The target was a histidine kinase/HSP90-like ATPase domain-containing protein from Bifidobacterium bifidum. The site lay on its beta strands and an adjoining loop, a surface that mixed charged and hydrophobic side chains.

Target sequence: MEDIDPDHMTLLGELLNEIAHNIIRHCPAGCEFDCSVMLHDDVAEVTQYNSVTHPADKSETAVSTHMGLGLCRDRLLHIGGMLRTEVEDGTWMLYARVPLSHQT

The binder was an antibody Fv that began as: VH: QITLKESGPTLVKPTQTLTLTCTVSGFSLHLRGVHWIRQPPGKALEWLGVIKHNGNKHYNAAFMSRLTITKDNSKNQVVLTMNNMDPVDTATYYCARGLARKPLTAYWGQGTLVTVSS VL: DIQMTQSPSSLSASVGDRVTITCKASQDISNYLAWYQQKPGKAPKLLIYDASRRFTGVPDRFSGSGYGTDFTFTISSLQPEDIATYFCQQYYSYPLTFGQGTKLEIK

Structure prediction before any mutation:
Amino acid sequence: MEDIDPDHMTLLGELLNEIAHNIIRHCPAGCEFDCSVMLHDDVAEVTQYNSVTHPADKSETAVSTHMGLGLCRDRLLHIGGMLRTEVEDGTWMLYARVPLSHQT
Amino acid sequence: QITLKESGPTLVKPTQTLTLTCTVSGFSLHLRGVHWIRQPPGKALEWLGVIKHNGNKHYNAAFMSRLTITKDNSKNQVVLTMNNMDPVDTATYYCARGLARKPLTAYWGQGTLVTVSS
Amino acid sequence: DIQMTQSPSSLSASVGDRVTITCKASQDISNYLAWYQQKPGKAPKLLIYDASRRFTGVPDRFSGSGYGTDFTFTISSLQPEDIATYFCQQYYSYPLTFGQGTKLEIK
Repeated sequence: MEDIDPDHMTLLGELLNEIAHNIIRHCPAGCEFDCSVMLHDDVAEVTQYNSVTHPADKSETAVSTHMGLGLCRDRLLHIGGMLRTEVEDGTWMLYARVPLSHQT
Repeated sequence: QITLKESGPTLVKPTQTLTLTCTVSGFSLHLRGVHWIRQPPGKALEWLGVIKHNGNKHYNAAFMSRLTITKDNSKNQVVLTMNNMDPVDTATYYCARGLARKPLTAYWGQGTLVTVSS
Repeated sequence: DIQMTQSPSSLSASVGDRVTITCKASQDISNYLAWYQQKPGKAPKLLIYDASRRFTGVPDRFSGSGYGTDFTFTISSLQPEDIATYFCQQYYSYPLTFGQGTKLEIK
């Protein structure tokens, strides 16, 4: 059994919760999205996509969501993880890598 | 700024293996696929294959027996390997990125000349 | 494989002319069609995608239309810098395939 760091698991949970809220706010019924979580080598990799329905709504809400995701990004970087977000051609994309073990 | 750059130019002898490295910046290989395309002198573009964000690959059947595409997301590198090169494989080789989740080739490297001769 | 047939293979026009290039797909590709410009010694540049959408930074004189199998690319008022070869590409299914190109020259 690998030694799972509870603080890293808490961060993963907070990240997934922020992603879920972001989808609910920006991807109403009929909007296309997907989210996947892959676990391997003591790492969780999260990939998430959704359509952006309105540039202005996306921009204002993206700022609010970015501030929450910005805090997640900083915490992920501190533990050796990664958070990347991109918007292109009406599509929001997110990748996160969350180390799960308490190694350095 | 989105960039892609192919290694080379390369001179290869017949039967040898070609290895090209595409180095990317301004986007994440965790989120984008990269295509390889070539253009023989004075001829049309030929799509070789793609490695997608999740590592899944599609190859053009005409090249599939001797073509391998791999990547290292952390190094921002995509590698083309093509075995058993022949003079007809002489071309400019490009790597290119799609647009969001669309497989069209929106951003292109400058291209690299691969010459196959004795 | 989906074949893409362009016409004409070459054409010569004057500055200010309206230029039209067509592309036919061997099967229905919906609107999954892009147009590229390639200048000598350079990589292709995306101009139009989804048959009719201009890519970022592409001048308004470039436009596209079509659906299914028949597609049209238009330059409304030809400029000297538009000397190039123009290609269509389908991205409906793998393998991705390109038209043979149309070489455009200024008289």

Every structure and binding effect described here came from computing and evaluating model interfaces, and none was measured. Residues are numbered sequentially along each chain, without an antibody numbering scheme.

In the starting model, VH Leu31 of CDR-H1 rested against target Glu86, Met93, Leu94 and Tyr95. Nearby, basic residues met the target's acidic stretch: VH Arg32 paired with Glu86 and Glu88, VH Arg97 with Glu88, and both VH Lys102 and VL Arg53 with Asp89. Each mutant was built on the running best, initially this design, and compared with it.

The first mutant, VH H30I/A100Y/R101F, underperformed in silico. In the parent, VH His30 lay against target Tyr95, while in CDR-H3 Ala100 made a backbone hydrogen bond to target Glu88 and Arg101 formed a salt bridge with target Asp34. The mutant could not be placed reliably, so its contacts were unknown. Losing a charge pair and adding two aromatic rings to CDR-H3 were plausible costs, but no single swap could be blamed.

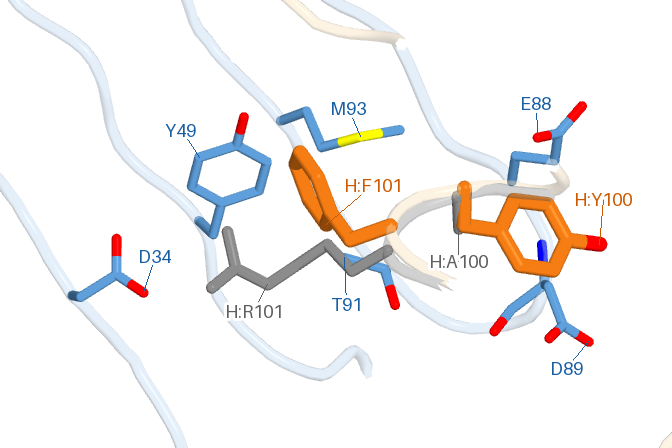
VH A100Y/R101F is overlaid on the earlier pose, with old side chains in gray, new ones in orange and target residues, including Asp34, Tyr49 and Glu88, in blue. The close-ups each come from a single predicted structure, whose polar contacts are dashed; only those that persist from model to model count as bonds in the text.

VH L99N/K102R, in CDR-H3, was also a poorer predicted binder than the start. VH Leu99 had leaned on target Glu88 and Asp89, and VH Lys102 had paired with Asp89. No dependable pose emerged. Since arginine preserved the positive charge, the loss of leucine's nonpolar surface was one suspect, although arginine's larger head group might also have fitted poorly.

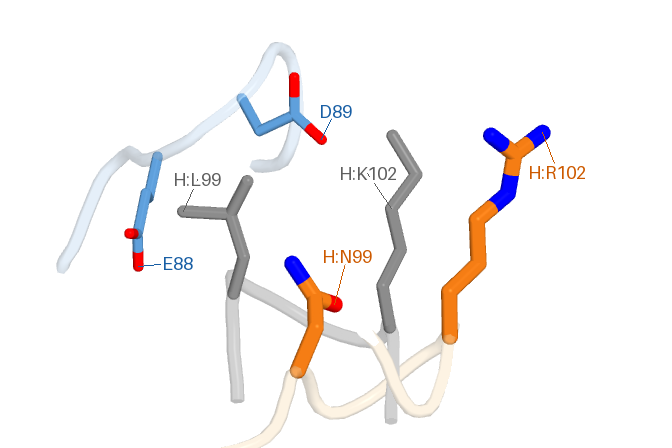
VH L99N/K102R is shown beside target Glu88 and Asp89.

The single swap VH L31R was strongly disfavored by the calculation. It put a long, charged side chain where leucine had covered target Met93, Leu94 and Tyr95, and the modelled complex became uncertain. Although target Glu86 offered a negative charge close by, the result suggested that this spot depended on nonpolar packing. Burying arginine means stripping away its water, which is costly without well-placed partners.

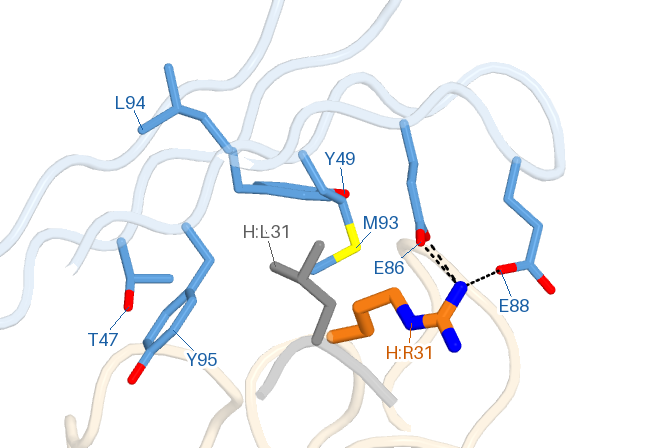
VH L31R is shown with target residues including Glu86, Met93, Leu94 and Tyr95.

VH L31Y/A100Q underperformed the start by a wide margin. Both swaps enlarged residues that already touched the target, one on the patch around Met93 and the other against Glu88. Tyrosine's rigid ring may have been a poor substitute for a branched aliphatic chain, and glutamine may have crowded the backbone hydrogen bond at VH position 100. Without a trustworthy pose, neither idea could be checked.

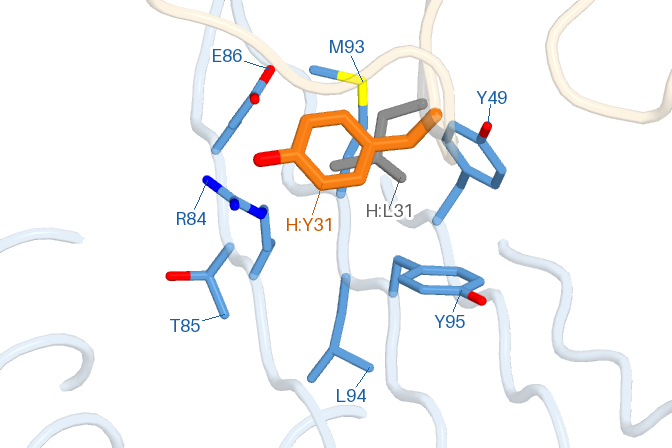
VH L31Y is superimposed on the earlier pose near target Glu86, Met93, Leu94 and Tyr95.

With VH L31G/R32L/L99I, the design became a much poorer predicted binder. Glycine removed the side chain that had covered the target's hydrophobic patch, and leucine could not replace VH Arg32's salt bridges to target Glu86 and Glu88. The third swap moved a branch point beside target Glu88 and Asp89. The new arrangement was unresolved, though the CDR-H1 changes were chemically the more drastic.

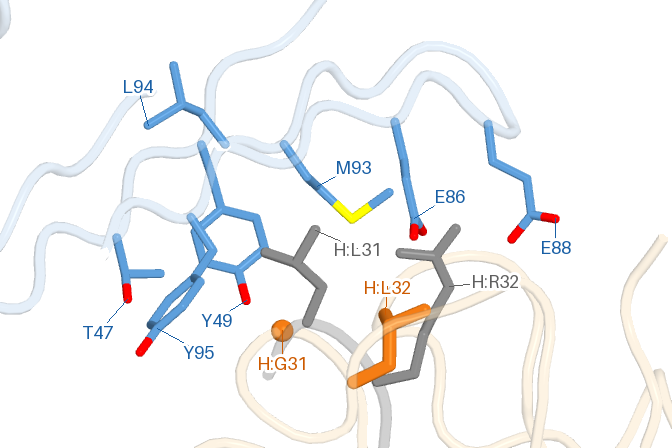
VH L31G/R32L is laid onto the earlier pose among target Glu86, Glu88, Met93 and Tyr95.

VH A100G outperformed the start in silico and became the running best. Glycine gave up alanine's packing against target Glu88 but kept the backbone hydrogen bond, and VH Arg32 now packed against that glutamate as well as pairing with it. Removing the methyl group may have let the loops settle more comfortably around Glu88, whether by making room or by allowing backbone angles that alanine resists.

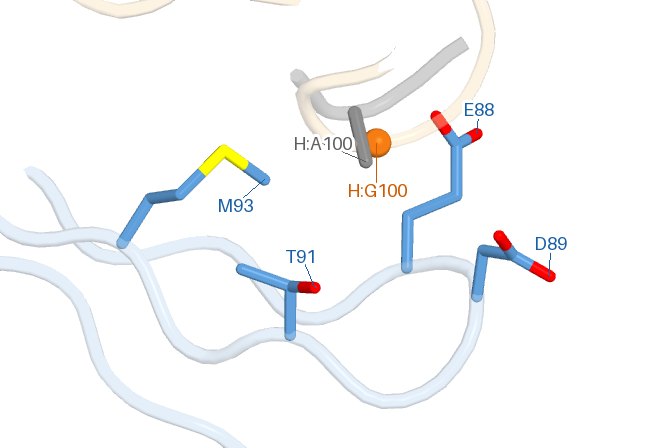
VH A100G is shown with target Glu88, Asp89, Thr91 and Met93.

The calculation heavily disfavored VH R97I/G98D/L99R relative to the new running best. In this CDR-H3 segment, Arg97 had formed a salt bridge with target Glu88, Gly98 had grazed it, and Leu99 had rested on it and on target Asp89. The mutant had no reliable placement. Removing a positive partner and adding an aspartate near Glu88 probably upset the charge match, and the new arginine did not rescue the combination.

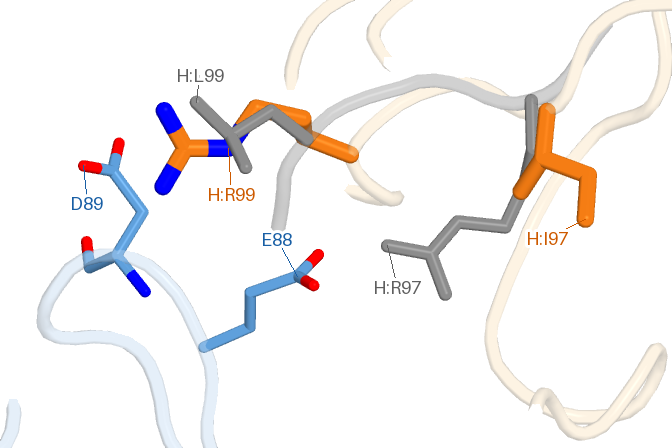
VH R97I/L99R is overlaid on the earlier pose beside target Glu88 and Asp89.

VH R32Y/T105P came out about level in the calculation and was not kept. VH Tyr32 retained packing on target Glu88 and Met93 but lacked arginine's salt bridges, and the backbone hydrogen bond between VH Ser28 and target Glu86 disappeared. VH position 105, in CDR-H3, made no lasting contact as either residue. The tie hinted that those salt bridges were dispensable, unless proline compensated indirectly.

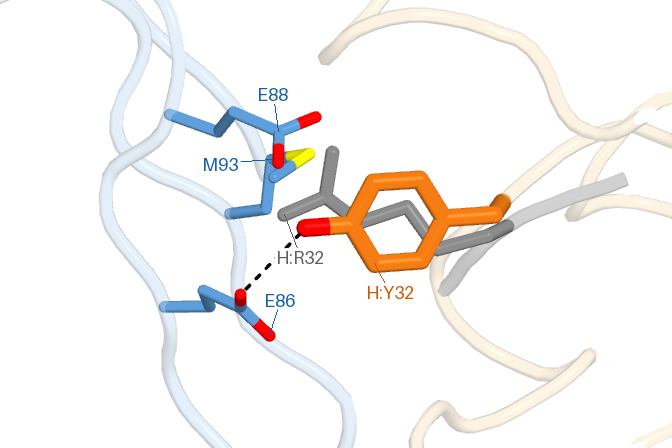
VH R32Y is shown against target Glu86, Glu88 and Met93.

VH R32Y/G33M was a better predicted binder, and both CDR-H1 swaps joined A100G in the running best. Here the tyrosine lay against target Glu86 as well as Glu88 and Met93, and VH His53 in CDR-H2 gained a contact with target Thr47. The arginine's salt bridges and the VH Ser28 hydrogen bond were again lost. VH Met33, like the glycine before it, had no stable target contact, so any contribution probably came through shaping the loops.

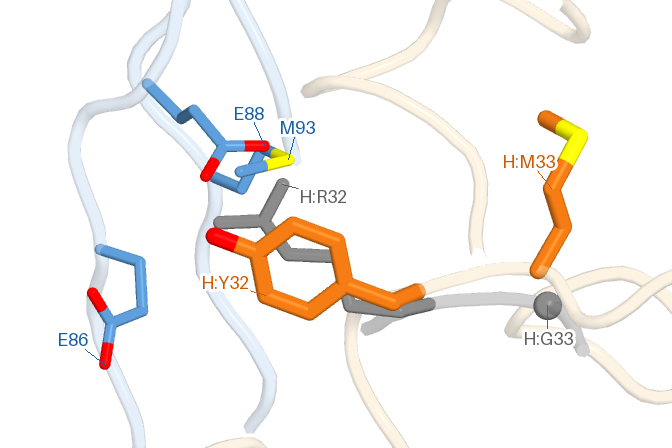
VH R32Y/G33M appears with target Glu86, Glu88 and Met93.

VH S28A/Y107N fell far below that design in silico. In CDR-H1, Ala28 packed against target Arg84, which serine had only brushed, while in CDR-H3 Asn107 lost tyrosine's faint contact with target Glu88. Elsewhere, VH Leu31 gained a backbone hydrogen bond to target Tyr49 and VH Arg101 a salt bridge to target Asp34, but VH His53 left target Thr47 and VH Arg101 left target Met93. These mixed changes suggested a shifted interface without clearly explaining so large a drop.

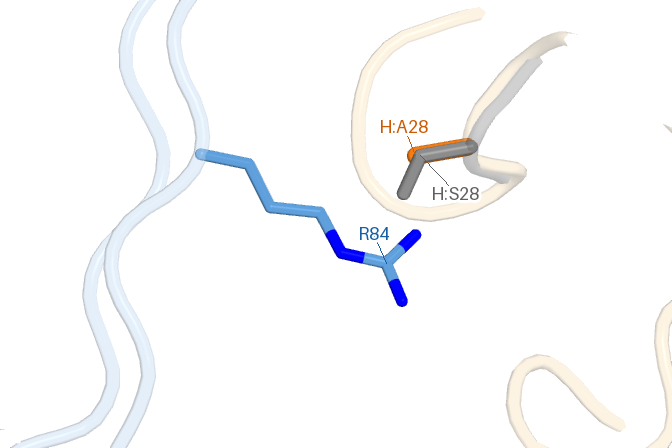
VH S28A is shown next to target Arg84.

The reversion VH Y32R was disfavored by the calculation, so tyrosine stayed. Arginine recovered its salt bridges to target Glu86 and Glu88 and still packed on Glu88 and Met93. This mutant isolated the position: with VH Met33 present, tyrosine was the better predicted residue. A broad ring lying across those side chains may have been worth more than charge pairs, which must compete with water.

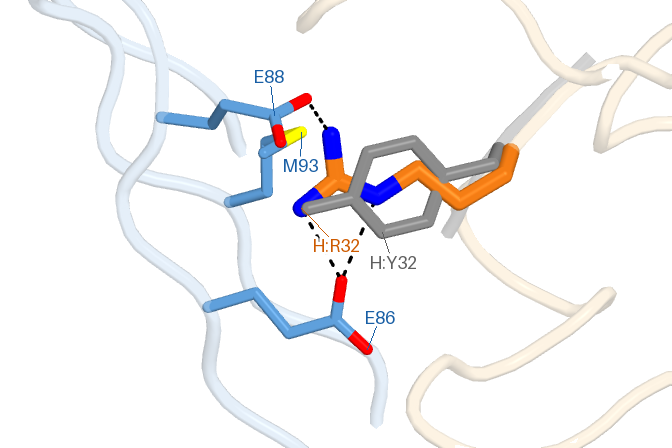
VH Y32R is drawn with target Glu86, Glu88 and Met93.

VH S28D/H58D together with VL Y32K outperformed the running best in silico, and all three swaps were carried forward. VH Asp28 turned a glancing contact with target Arg84 into packing and a salt bridge. Neither VH position 58 in CDR-H2 nor VL position 32 in CDR-L1 touched the target consistently, before or after. The new charge pair was the most visible explanation, although no mutant tested it alone.

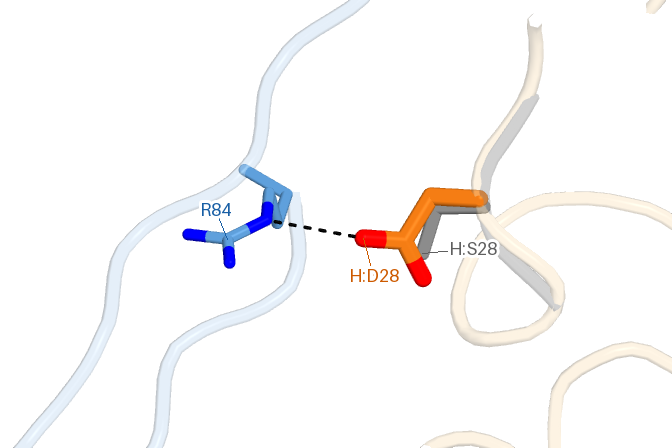
VH S28D is shown beside target Arg84.

Combining VH H30F with VL Y49H left predicted binding essentially unchanged, and neither swap was retained. Phenylalanine sat against target Met82 and Tyr95 just as VH His30 had. In the VL framework, histidine only skimmed target Asp89, where tyrosine had packed and made a hydrogen bond, and VH Leu31 lost its packing on target Glu86. Either these losses mattered little or the phenylalanine offset them.

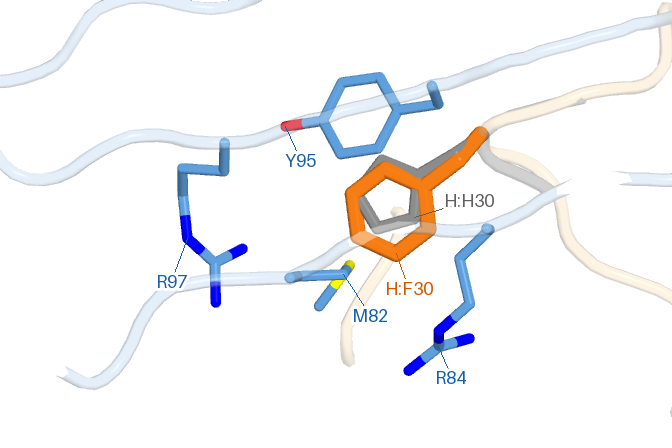
VH H30F is shown with target Met82, Arg84, Tyr95 and Arg97.

VH D28E/L31Q was a far poorer predicted binder. In the running best, VH Asp28 paired with target Arg84, and VH Leu31 spanned two target strands, touching Arg84, Thr85 and Glu86 on one and Met93, Leu94 and Tyr95 on the other. The mutant yielded no convincing pose. A polar amide in leucine's place seemed the likelier cause, given the earlier swaps there, but glutamate's extra length could also have hurt.

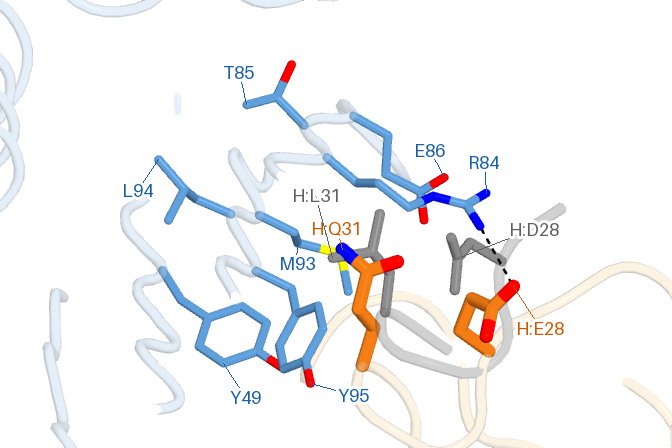
VH D28E/L31Q appears among target residues including Arg84, Glu86, Met93 and Tyr95.

On its own, VH G100R sharply underperformed in silico. Glycine had held the CDR-H3 backbone within hydrogen-bonding distance of target Glu88, and with arginine the complex could no longer be modelled with confidence. An opposite charge was evidently not enough. Limited room would explain this result, the gain from alanine to glycine, and the poor showing of the mutants carrying tyrosine or glutamine here.

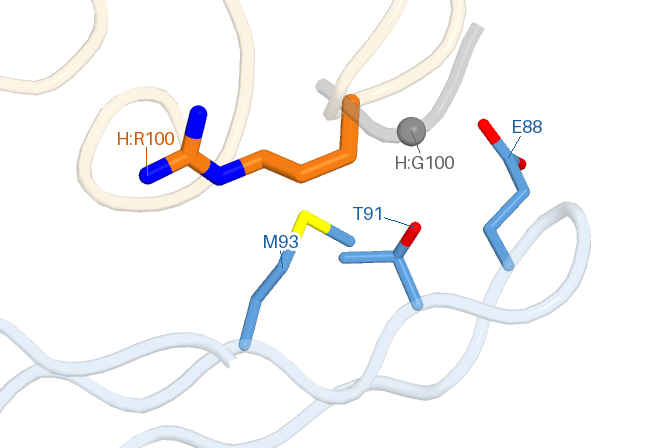
VH G100R is superimposed on the earlier pose near target Glu88, Thr91 and Met93.

The calculation made little distinction between VH L31I and the running best, which kept its leucine. Isoleucine held the contacts with target Arg84, Thr85, Glu86 and Met93 but no longer packed against Leu94 or Tyr95. Set beside the arginine, tyrosine, glycine and glutamine mutants, this suggested that a medium-sized aliphatic side chain mattered more than its exact footprint.

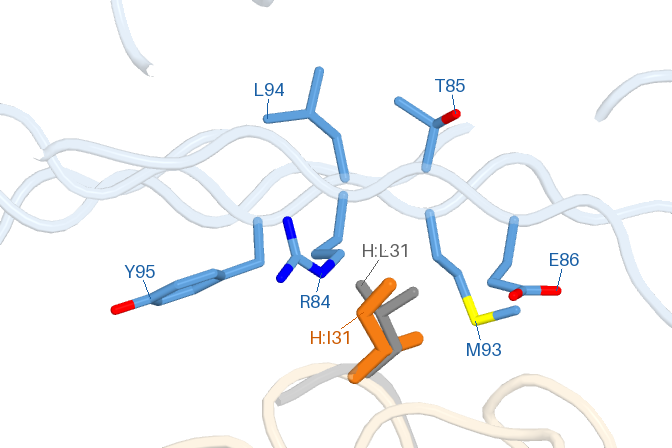
VH L31I is shown with target Arg84, Thr85, Glu86, Met93, Leu94 and Tyr95.

VL R53K, in CDR-L2, was neither favored nor disfavored by the calculation, and arginine was retained. Lysine kept the positive charge but lost the salt bridge to target Asp89 and made no steady contact in its place. That bridge may have added little because Asp89 already had partners in VH Lys102 and VL Tyr49.

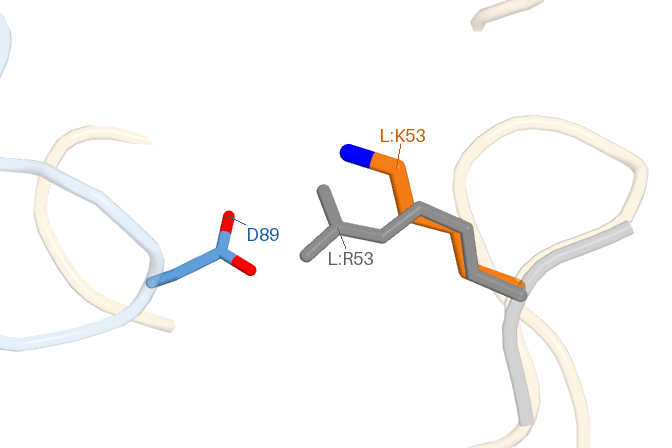
VL R53K is shown with target Asp89.

The best design overall carried VH S28D/R32Y/G33M/H58D/A100G and VL Y32K. It was a far better predicted binder than the start, and its interface was modelled with confidence.

Final sequence: VH: QITLKESGPTLVKPTQTLTLTCTVSGFDLHLYMVHWIRQPPGKALEWLGVIKHNGNKDYNAAFMSRLTITKDNSKNQVVLTMNNMDPVDTATYYCARGLGRKPLTAYWGQGTLVTVSS VL: DIQMTQSPSSLSASVGDRVTITCKASQDISNKLAWYQQKPGKAPKLLIYDASRRFTGVPDRFSGSGYGTDFTFTISSLQPEDIATYFCQQYYSYPLTFGQGTKLEIK

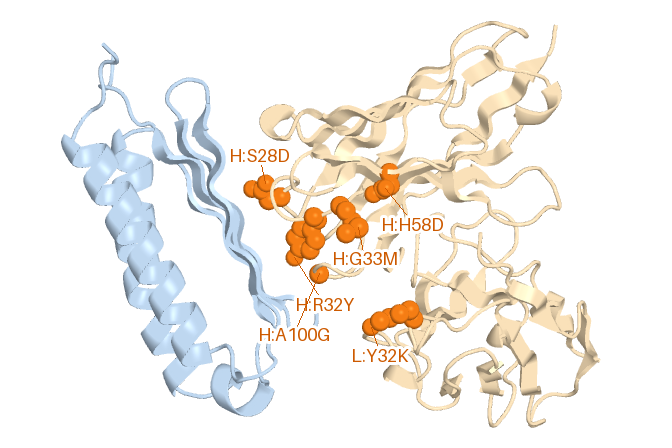
The whole final complex is shown with the target in pale blue, the binder in pale orange and the side chains that differ from the start as orange spheres.

Against this target, the predictions favored an interface carried mainly by CDR-H1 and CDR-H3. In CDR-H1, they preferred leucine or isoleucine at VH 31 on the strands around target Met93, and tyrosine at VH 32, accompanied by methionine at VH 33, across target Glu86, Glu88 and Met93. Aspartate at VH 28, facing target Arg84, belonged to a favored combination, and either histidine or phenylalanine appeared acceptable at VH 30.

In CDR-H3, the predictions favored glycine at VH 100, with its backbone bonded to target Glu88. They also supported keeping VH Arg97, Leu99 and Lys102 around target Glu88 and Asp89, along with VH Arg101 and Tyr107, although these were changed only in combination. The VL contacts with target Asp89 were more forgiving. The swaps to avoid were those that put a charged, polar or very differently sized residue at VH 31 or bulk at VH 100, even when a nearby target glutamate made a positive charge look attractive.